Mutating a nanobody against a Microvirga head-tail connector protein

The target is a head-tail connector protein from an unclassified Microvirga, possibly a single domain of it: MAEPFVTLEEAKAYLRIDHTDDDVRLGILLRAAQRWALDECRLTEAPTSLVVLDQFKTAALLKLEDLFDGSATGERTLRARELIDSHRVLRV

The starting nanobody, numbered sequentially along its chain: QVQLQESGGGLVQAGGSLRLSCAASGHTRSLLAMGWFRQAPGKEREFVGAITLITGFTSYADSVKDRFTISRDNAKNTVYLEMNNLKPEDTAVYYCAAAPGLPGYGFRPEEYDYWGQGTQVTVSS

Predicted complex (target, then binder):
């Protein structure tokens, strides 16, 4: 598993959650969202460029929101893919 | 649709400070970035700085990096440009811009879909 690049606190701030009742579920979904973002671009680690890393953080948070709402491929997931698509690594 | 309204421009002496505001209305939930550009008479519109709305990541043109600060208030759908140590060369019409995507470098006007009408900032020597 690549190192996390979005904190639970950042995720909760984005989702506007100010309690701890969902922390375990959010943690699981946040790990899934971060893995999804890297996998879409065939990366094993988060990018080191601050600008590119922010694009991946944004994509992971959009994906997380879809997952939290119970939608695996909602509109936010499509937007998230578009944000990071240019960083996709092509392999033979 | 998104509408952007700048405010806070005016006349200020060199070395002074000014804070611009840009309020967004309409379909603001679709926005991922907001930025500031400026255009002096006879010059091309140039990038000043930008902020990403989900994470709050900021970027600035080198010419303003140590003097200008961008911040946001997502509850009010508003971004601010705090300008300090103003110089006569900062005189321009300042435009707020917004985009539903994240601009790759943040400094190209074509990456922004929505624009305000501008507010004049004049710095006297």
């Amino acid at each position: 598993m690549a190192e996390p690049f979005v904190t639970l606190e950042e995720a909760k701030a984005y989702l506007r959650i100010d309690h701890t009742d969902d922390d375990v579920r959010l943690g699981i979904l946040l790990r899934a969202a971060q893995r999804w973002a890297l996998d879409e671009c065939r990366l094993t680690e988060a990018p080191t460029s601050l600008v590119v890393l922010d694009q991946f953080k944004t994509a992971a948070l959009l994906k997380l929101e879809d997952l939290f709402d119970g939608s695996a491929t909602g509109e936010r997931t499509l937007r998230a893919r578009e944000l990071i698509d240019s960083h996709r690594v092509l392999r033979v | 649709q998104v509408q952007l309204q700048e405010s806070g421009g005016g006349l200020v002496q060199a070395g002074g400070s000014l804070r611009l505001s840009c309020a967004a209305s309409g379909h603001t939930r679709s926005l991922l970035a907001m930025g500031w550009f400026r255009q002096a008479p006879g010059k091309e519109r140039e990038f000043v700085g930008a902020i990403t709305l989900i994470t709050g990541f900021t970027s600035y043109a080198d010419s303003v990096k140590d003097r200008f600060t961008i911040s946001r208030d997502n509850a009010k759908n508003t971004v601010y440009l705090e300008m300090n140590n103003l110089k006569p060369e900062d005189t321009a019409v300042y435009y707020c811009a917004a985009a539903p995507g994240l601009p790759g470098y943040g400094f190209r006007p074509e990456e922004y879909d929505y624009w305000g009408q501008g507010t004049q900032v004049t710095v006297s020597s």

Every structure and binding effect described here is a computational prediction, not a measurement.

The first mutant is T52→Y, in the nanobody's CDR2, where the threonine hydrogen-bonds to target D54. The modelled interface deteriorates sharply, and the calculation finds no reliable way to dock the mutant. Tyrosine keeps a hydroxyl but carries it much farther out, on a ring that probably does not fit here.

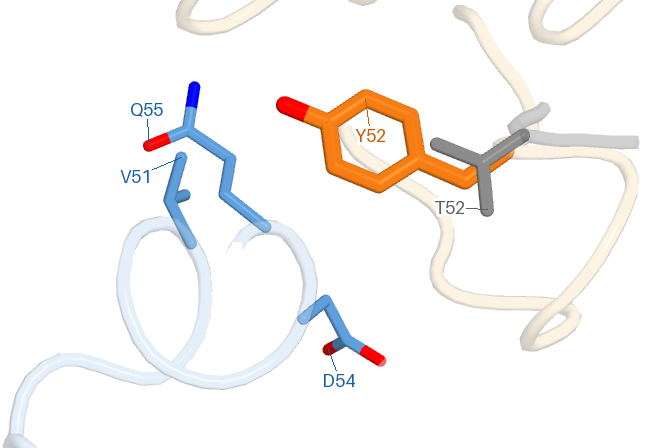
T52→Y near target V51, D54 and Q55, with the old side chain gray, the new one orange and target residues blue. Dashes in these pictures mark polar contacts in a single prediction; some don't hold up in repeat predictions, and the text doesn't count them.

A33→S changes a CDR1 residue that has no consistent contact with the target. Predicted binding is stronger, and this mutant becomes the parent sequence. The serine makes no consistent contact either, but nanobody T52 now packs against target D54 as well as hydrogen-bonding to it. The benefit may be indirect, through a small adjustment of the neighboring loop.

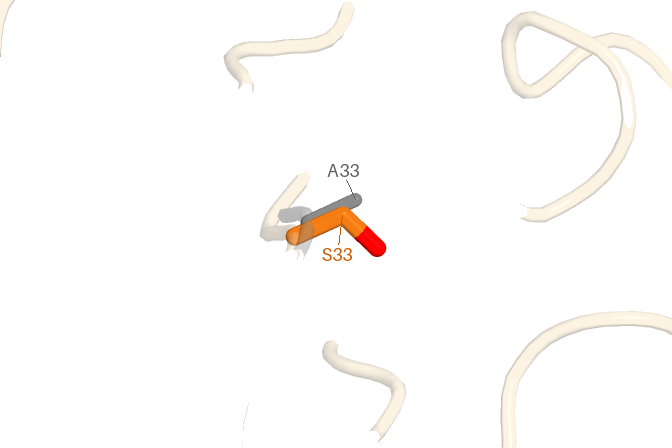
A33→S, with no target residue close enough to be drawn.

In CDR3, Y105→F removes the hydroxyl from a tyrosine that rests against target V51. The modelled interface is essentially unchanged, so the parent sequence stays. The phenylalanine loses steady contact with V51, which suggests that this contact contributes little.

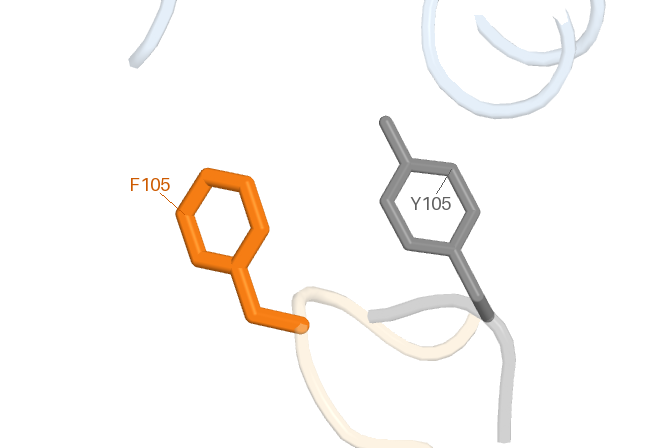
Y105→F, with the old nanobody laid onto the new pose and no target residue close enough to be drawn.

L32→M replaces a CDR1 leucine that lies against target R79 and L83. The calculation disfavors it. Methionine still reaches R79 but loses L83, so the branched shape of leucine probably fills this spot better than a slender, flexible chain.

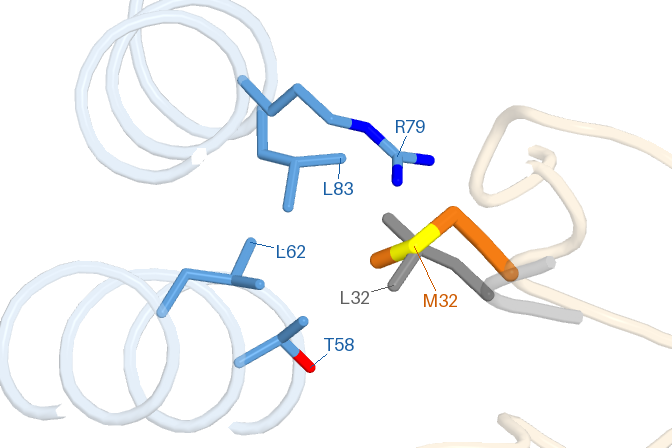
L32→M with target T58, L62, R79 and L83.

R29→A shortens a CDR1 arginine that sits near the like charge of target R16. Predicted binding is about the same, and the arginine is kept. The alanine only grazes target R79, while nanobody framework residue N74 picks up a backbone hydrogen bond to R16. Any repulsion between the arginines seems to cost little.

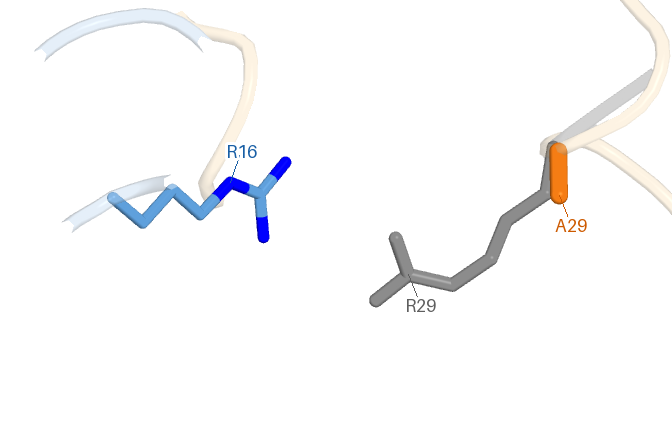
R29→A beside target R16.

F57→R puts a positive charge in place of a CDR2 ring that packs against target L50, V51 and D54. The modelled interface deteriorates. Arginine keeps only the contact with D54, and forms no salt bridge with it. The likely cost is the loss of hydrophobic packing on L50 and V51.

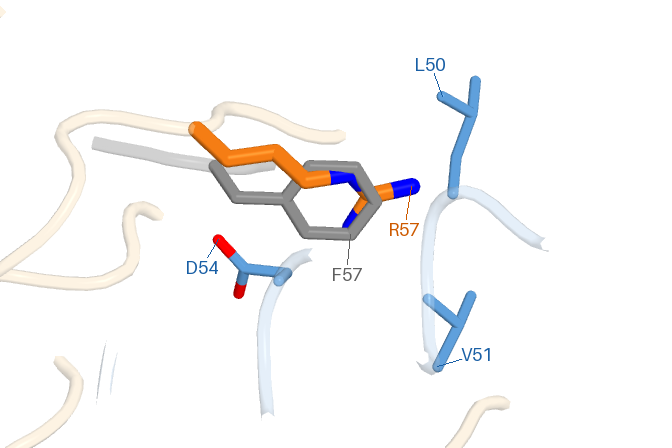
F57→R with target L50, V51 and D54.

L32→P returns to the leucine that covers target R79 and L83. This mutant is strongly disfavored, and no dependable model of the complex emerges. Proline has less reach than leucine and also constrains the backbone, so it may both remove the packing and distort CDR1.

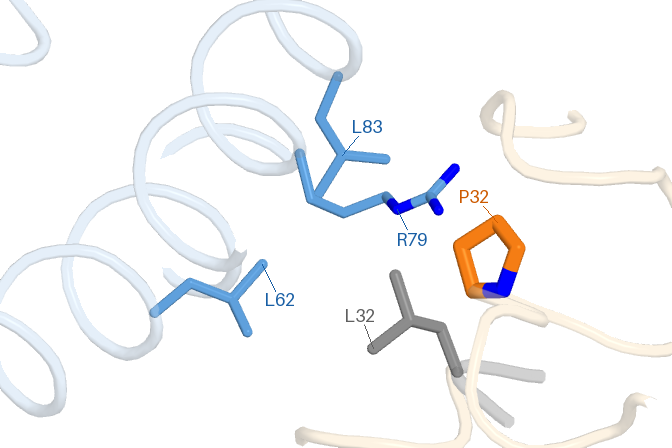
L32→P with target L62, R79 and L83.

P100→R alters a CDR3 residue whose backbone hydrogen-bonds to target R79. The modelled interface improves, and the mutation joins A33→S in the parent sequence. Arginine makes the same backbone bond and adds no new contact, so the contacts do not explain the gain. Releasing proline's constraint on the loop is one possibility.

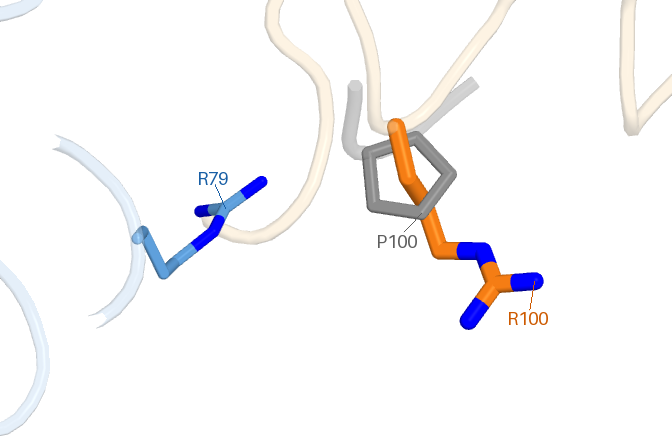
P100→R beside target R79.

S30→Q lengthens a CDR1 residue that also forms a backbone hydrogen bond with target R79. The calculation has no real preference, and the serine stays. Glutamine preserves the bond, as one would expect of an interaction that does not use the nanobody's side chain.

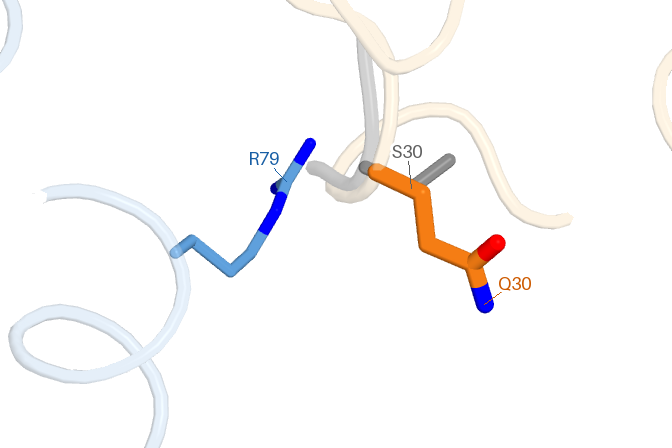
S30→Q beside target R79.

I54→P replaces a CDR2 isoleucine that packs against target Y14, T58, L61 and L62. Predicted binding is stronger, and the proline is carried into the parent sequence. It keeps Y14 and T58 but gives up the leucines. Meanwhile nanobody L32 gains contact with target T58 and L62, and nanobody R29 forms a salt bridge with target E65. A compact, rigid residue here may let CDR1 settle closer to the target, more than repaying the lost packing.

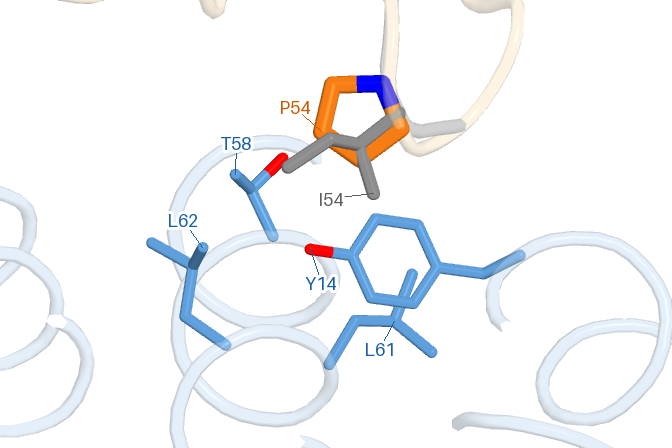
I54→P with target Y14, T58, L61 and L62.

Y105→M revisits the CDR3 tyrosine, which in the current parent sequence has no steady contact with the target. The modelled interface is neither better nor worse to any real degree, and the mutation is not kept. Methionine does pack against target V51, but as with phenylalanine, making or losing that contact seems to matter little.

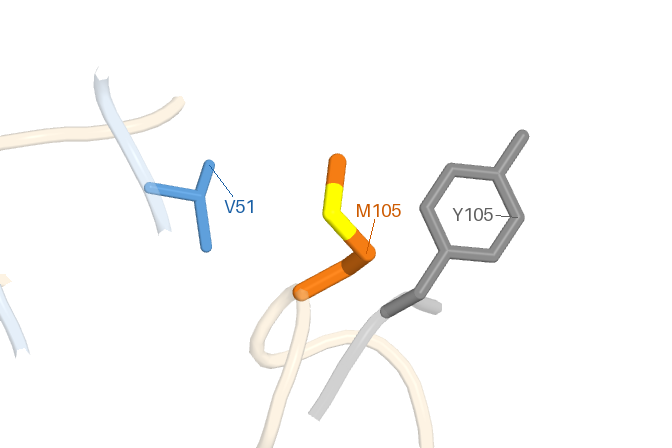
Y105→M beside target V51.

F57→Y adds a hydroxyl to the ring that sits on target L50, V51 and D54. Predicted binding holds about level, so phenylalanine remains. Tyrosine keeps L50 and D54 but lets go of V51, and nanobody R100 comes near the like charge of target R79. An aromatic ring that still covers L50 appears to be enough.

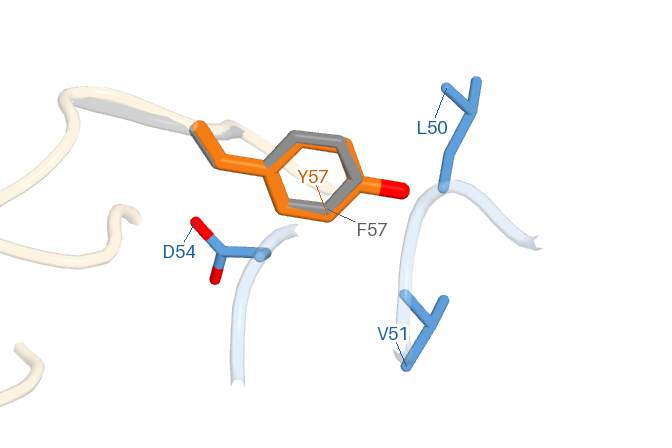
F57→Y with target L50, V51 and D54.

F57→E exchanges that same ring on target L50, V51 and D54 for a carboxylate. Predicted binding is much weaker. Glutamate touches only D54, and nanobody L32 loses target T58, although nanobody Y105 regains target V51. Beyond the lost hydrophobic packing, an acid next to D54 probably brings repulsion, which would explain a heavier penalty than arginine's.

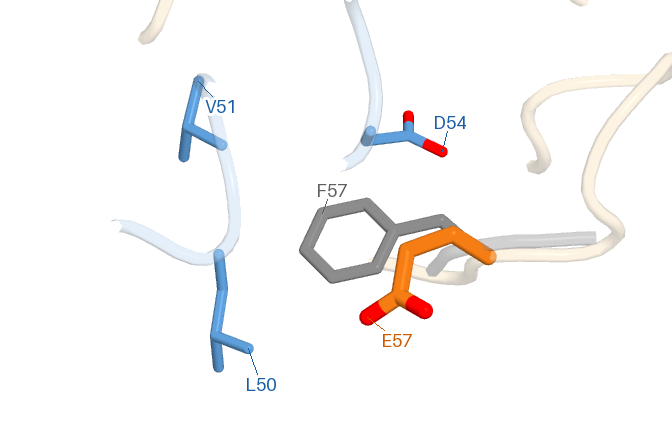
F57→E with target L50, V51 and D54.

With T52→K, a long, basic side chain replaces the threonine that hydrogen-bonds to and packs against target D54. The calculation strongly disfavors it and cannot place the nanobody with any certainty. Lysine might seem a natural partner for an aspartate, but taken with the tyrosine mutant, the result suggests that there is room only for a small residue.

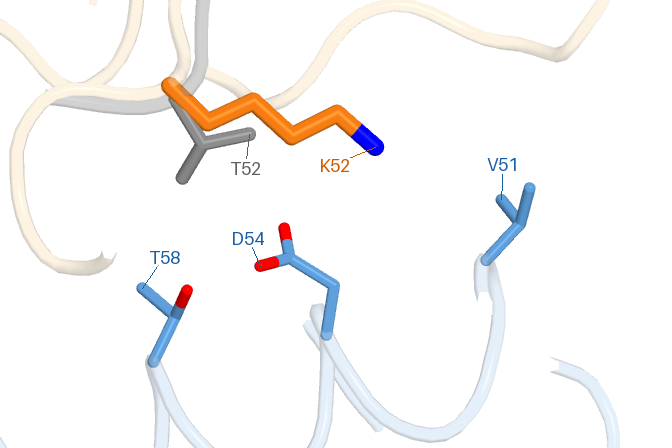
T52→K with target V51, D54 and T58.

T55→D changes the other CDR2 threonine that hydrogen-bonds to target D54, one that also packs against D54 and target K57. The modelled interface deteriorates severely, leaving no trustworthy binding geometry. Aspartate likely swaps a hydrogen-bond donor for a negative charge facing D54, and the nearby K57 apparently does not compensate.

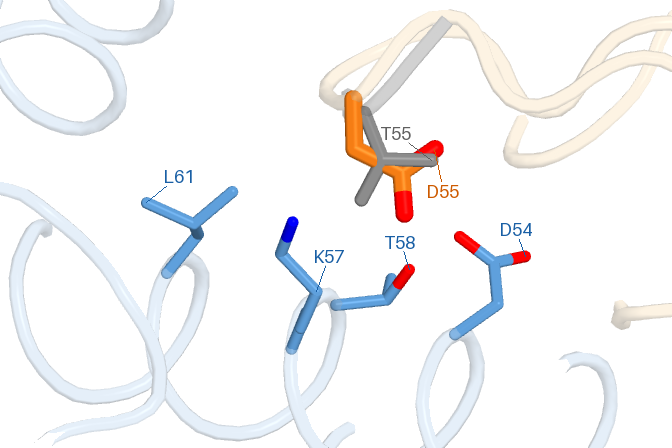
T55→D laid onto the parent sequence's pose, with target D54, K57, T58 and L61.

F57→M puts a flexible hydrophobic chain in place of the ring on target L50, V51 and D54. Predicted binding is weaker. Methionine holds on to D54 alone, so hydrophobicity by itself seems insufficient, and the broad, rigid face of a ring is probably what reaches L50.

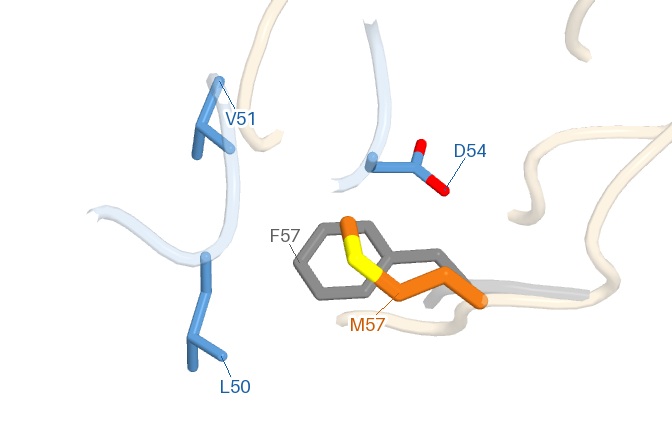
F57→M with target L50, V51 and D54.

F57→A trims the side chain covering target L50, V51 and D54 down to a methyl group. This mutant is disfavored by the calculation. Alanine scarcely reaches D54, and nanobody L32 slips off target T58. Nanobody Y105 picks up target V51, but that does not appear to make up for the missing ring.

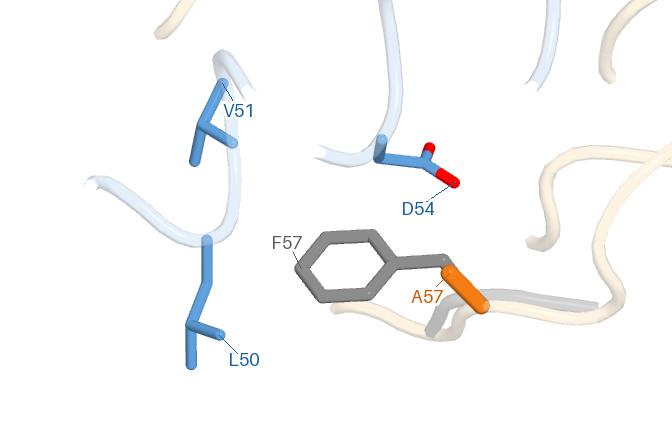
F57→A with target L50, V51 and D54.

The best design overall carries A33→S, P100→R and I54→P. Its predicted binding is much stronger than that of the starting nanobody, though the modelled interface is only moderately certain.

Its sequence is: QVQLQESGGGLVQAGGSLRLSCAASGHTRSLLSMGWFRQAPGKEREFVGAITLPTGFTSYADSVKDRFTISRDNAKNTVYLEMNNLKPEDTAVYYCAAARGLPGYGFRPEEYDYWGQGTQVTVSS

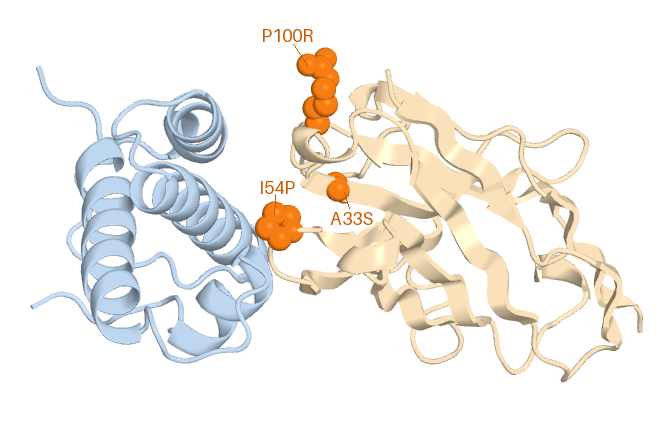
The final complex, with the target pale blue, the nanobody pale orange and the side chains that differ from the start shown as orange spheres.

On this largely helical site, the predictions favor a nanobody that surrounds target D54 with small hydrogen-bond donors, the threonines at positions 52 and 55, and covers target L50 with an aromatic ring at position 57, either phenylalanine or tyrosine. They prefer proline to isoleucine at position 54, against target Y14 and T58, and leucine at position 32, against target T58, L62, R79 and L83. Serine at 33 and arginine at 100 are also favored, for reasons that are less clear.

Target R79 is held by backbone hydrogen bonds from nanobody positions 30 and 100, which survive the side-chain changes tried. Nanobody L102 packs against target Q55, T58 and L83, but is never mutated, and the salt bridge from nanobody R29 to target E65 appears only after that position is tested, so the worth of each is unknown. Position 105 appears tolerant. What the predictions argue against is a long or bulky residue at 52, methionine or proline at 32, loss of the ring at 57, and especially an acid at 55 or 57, next to the target's D54.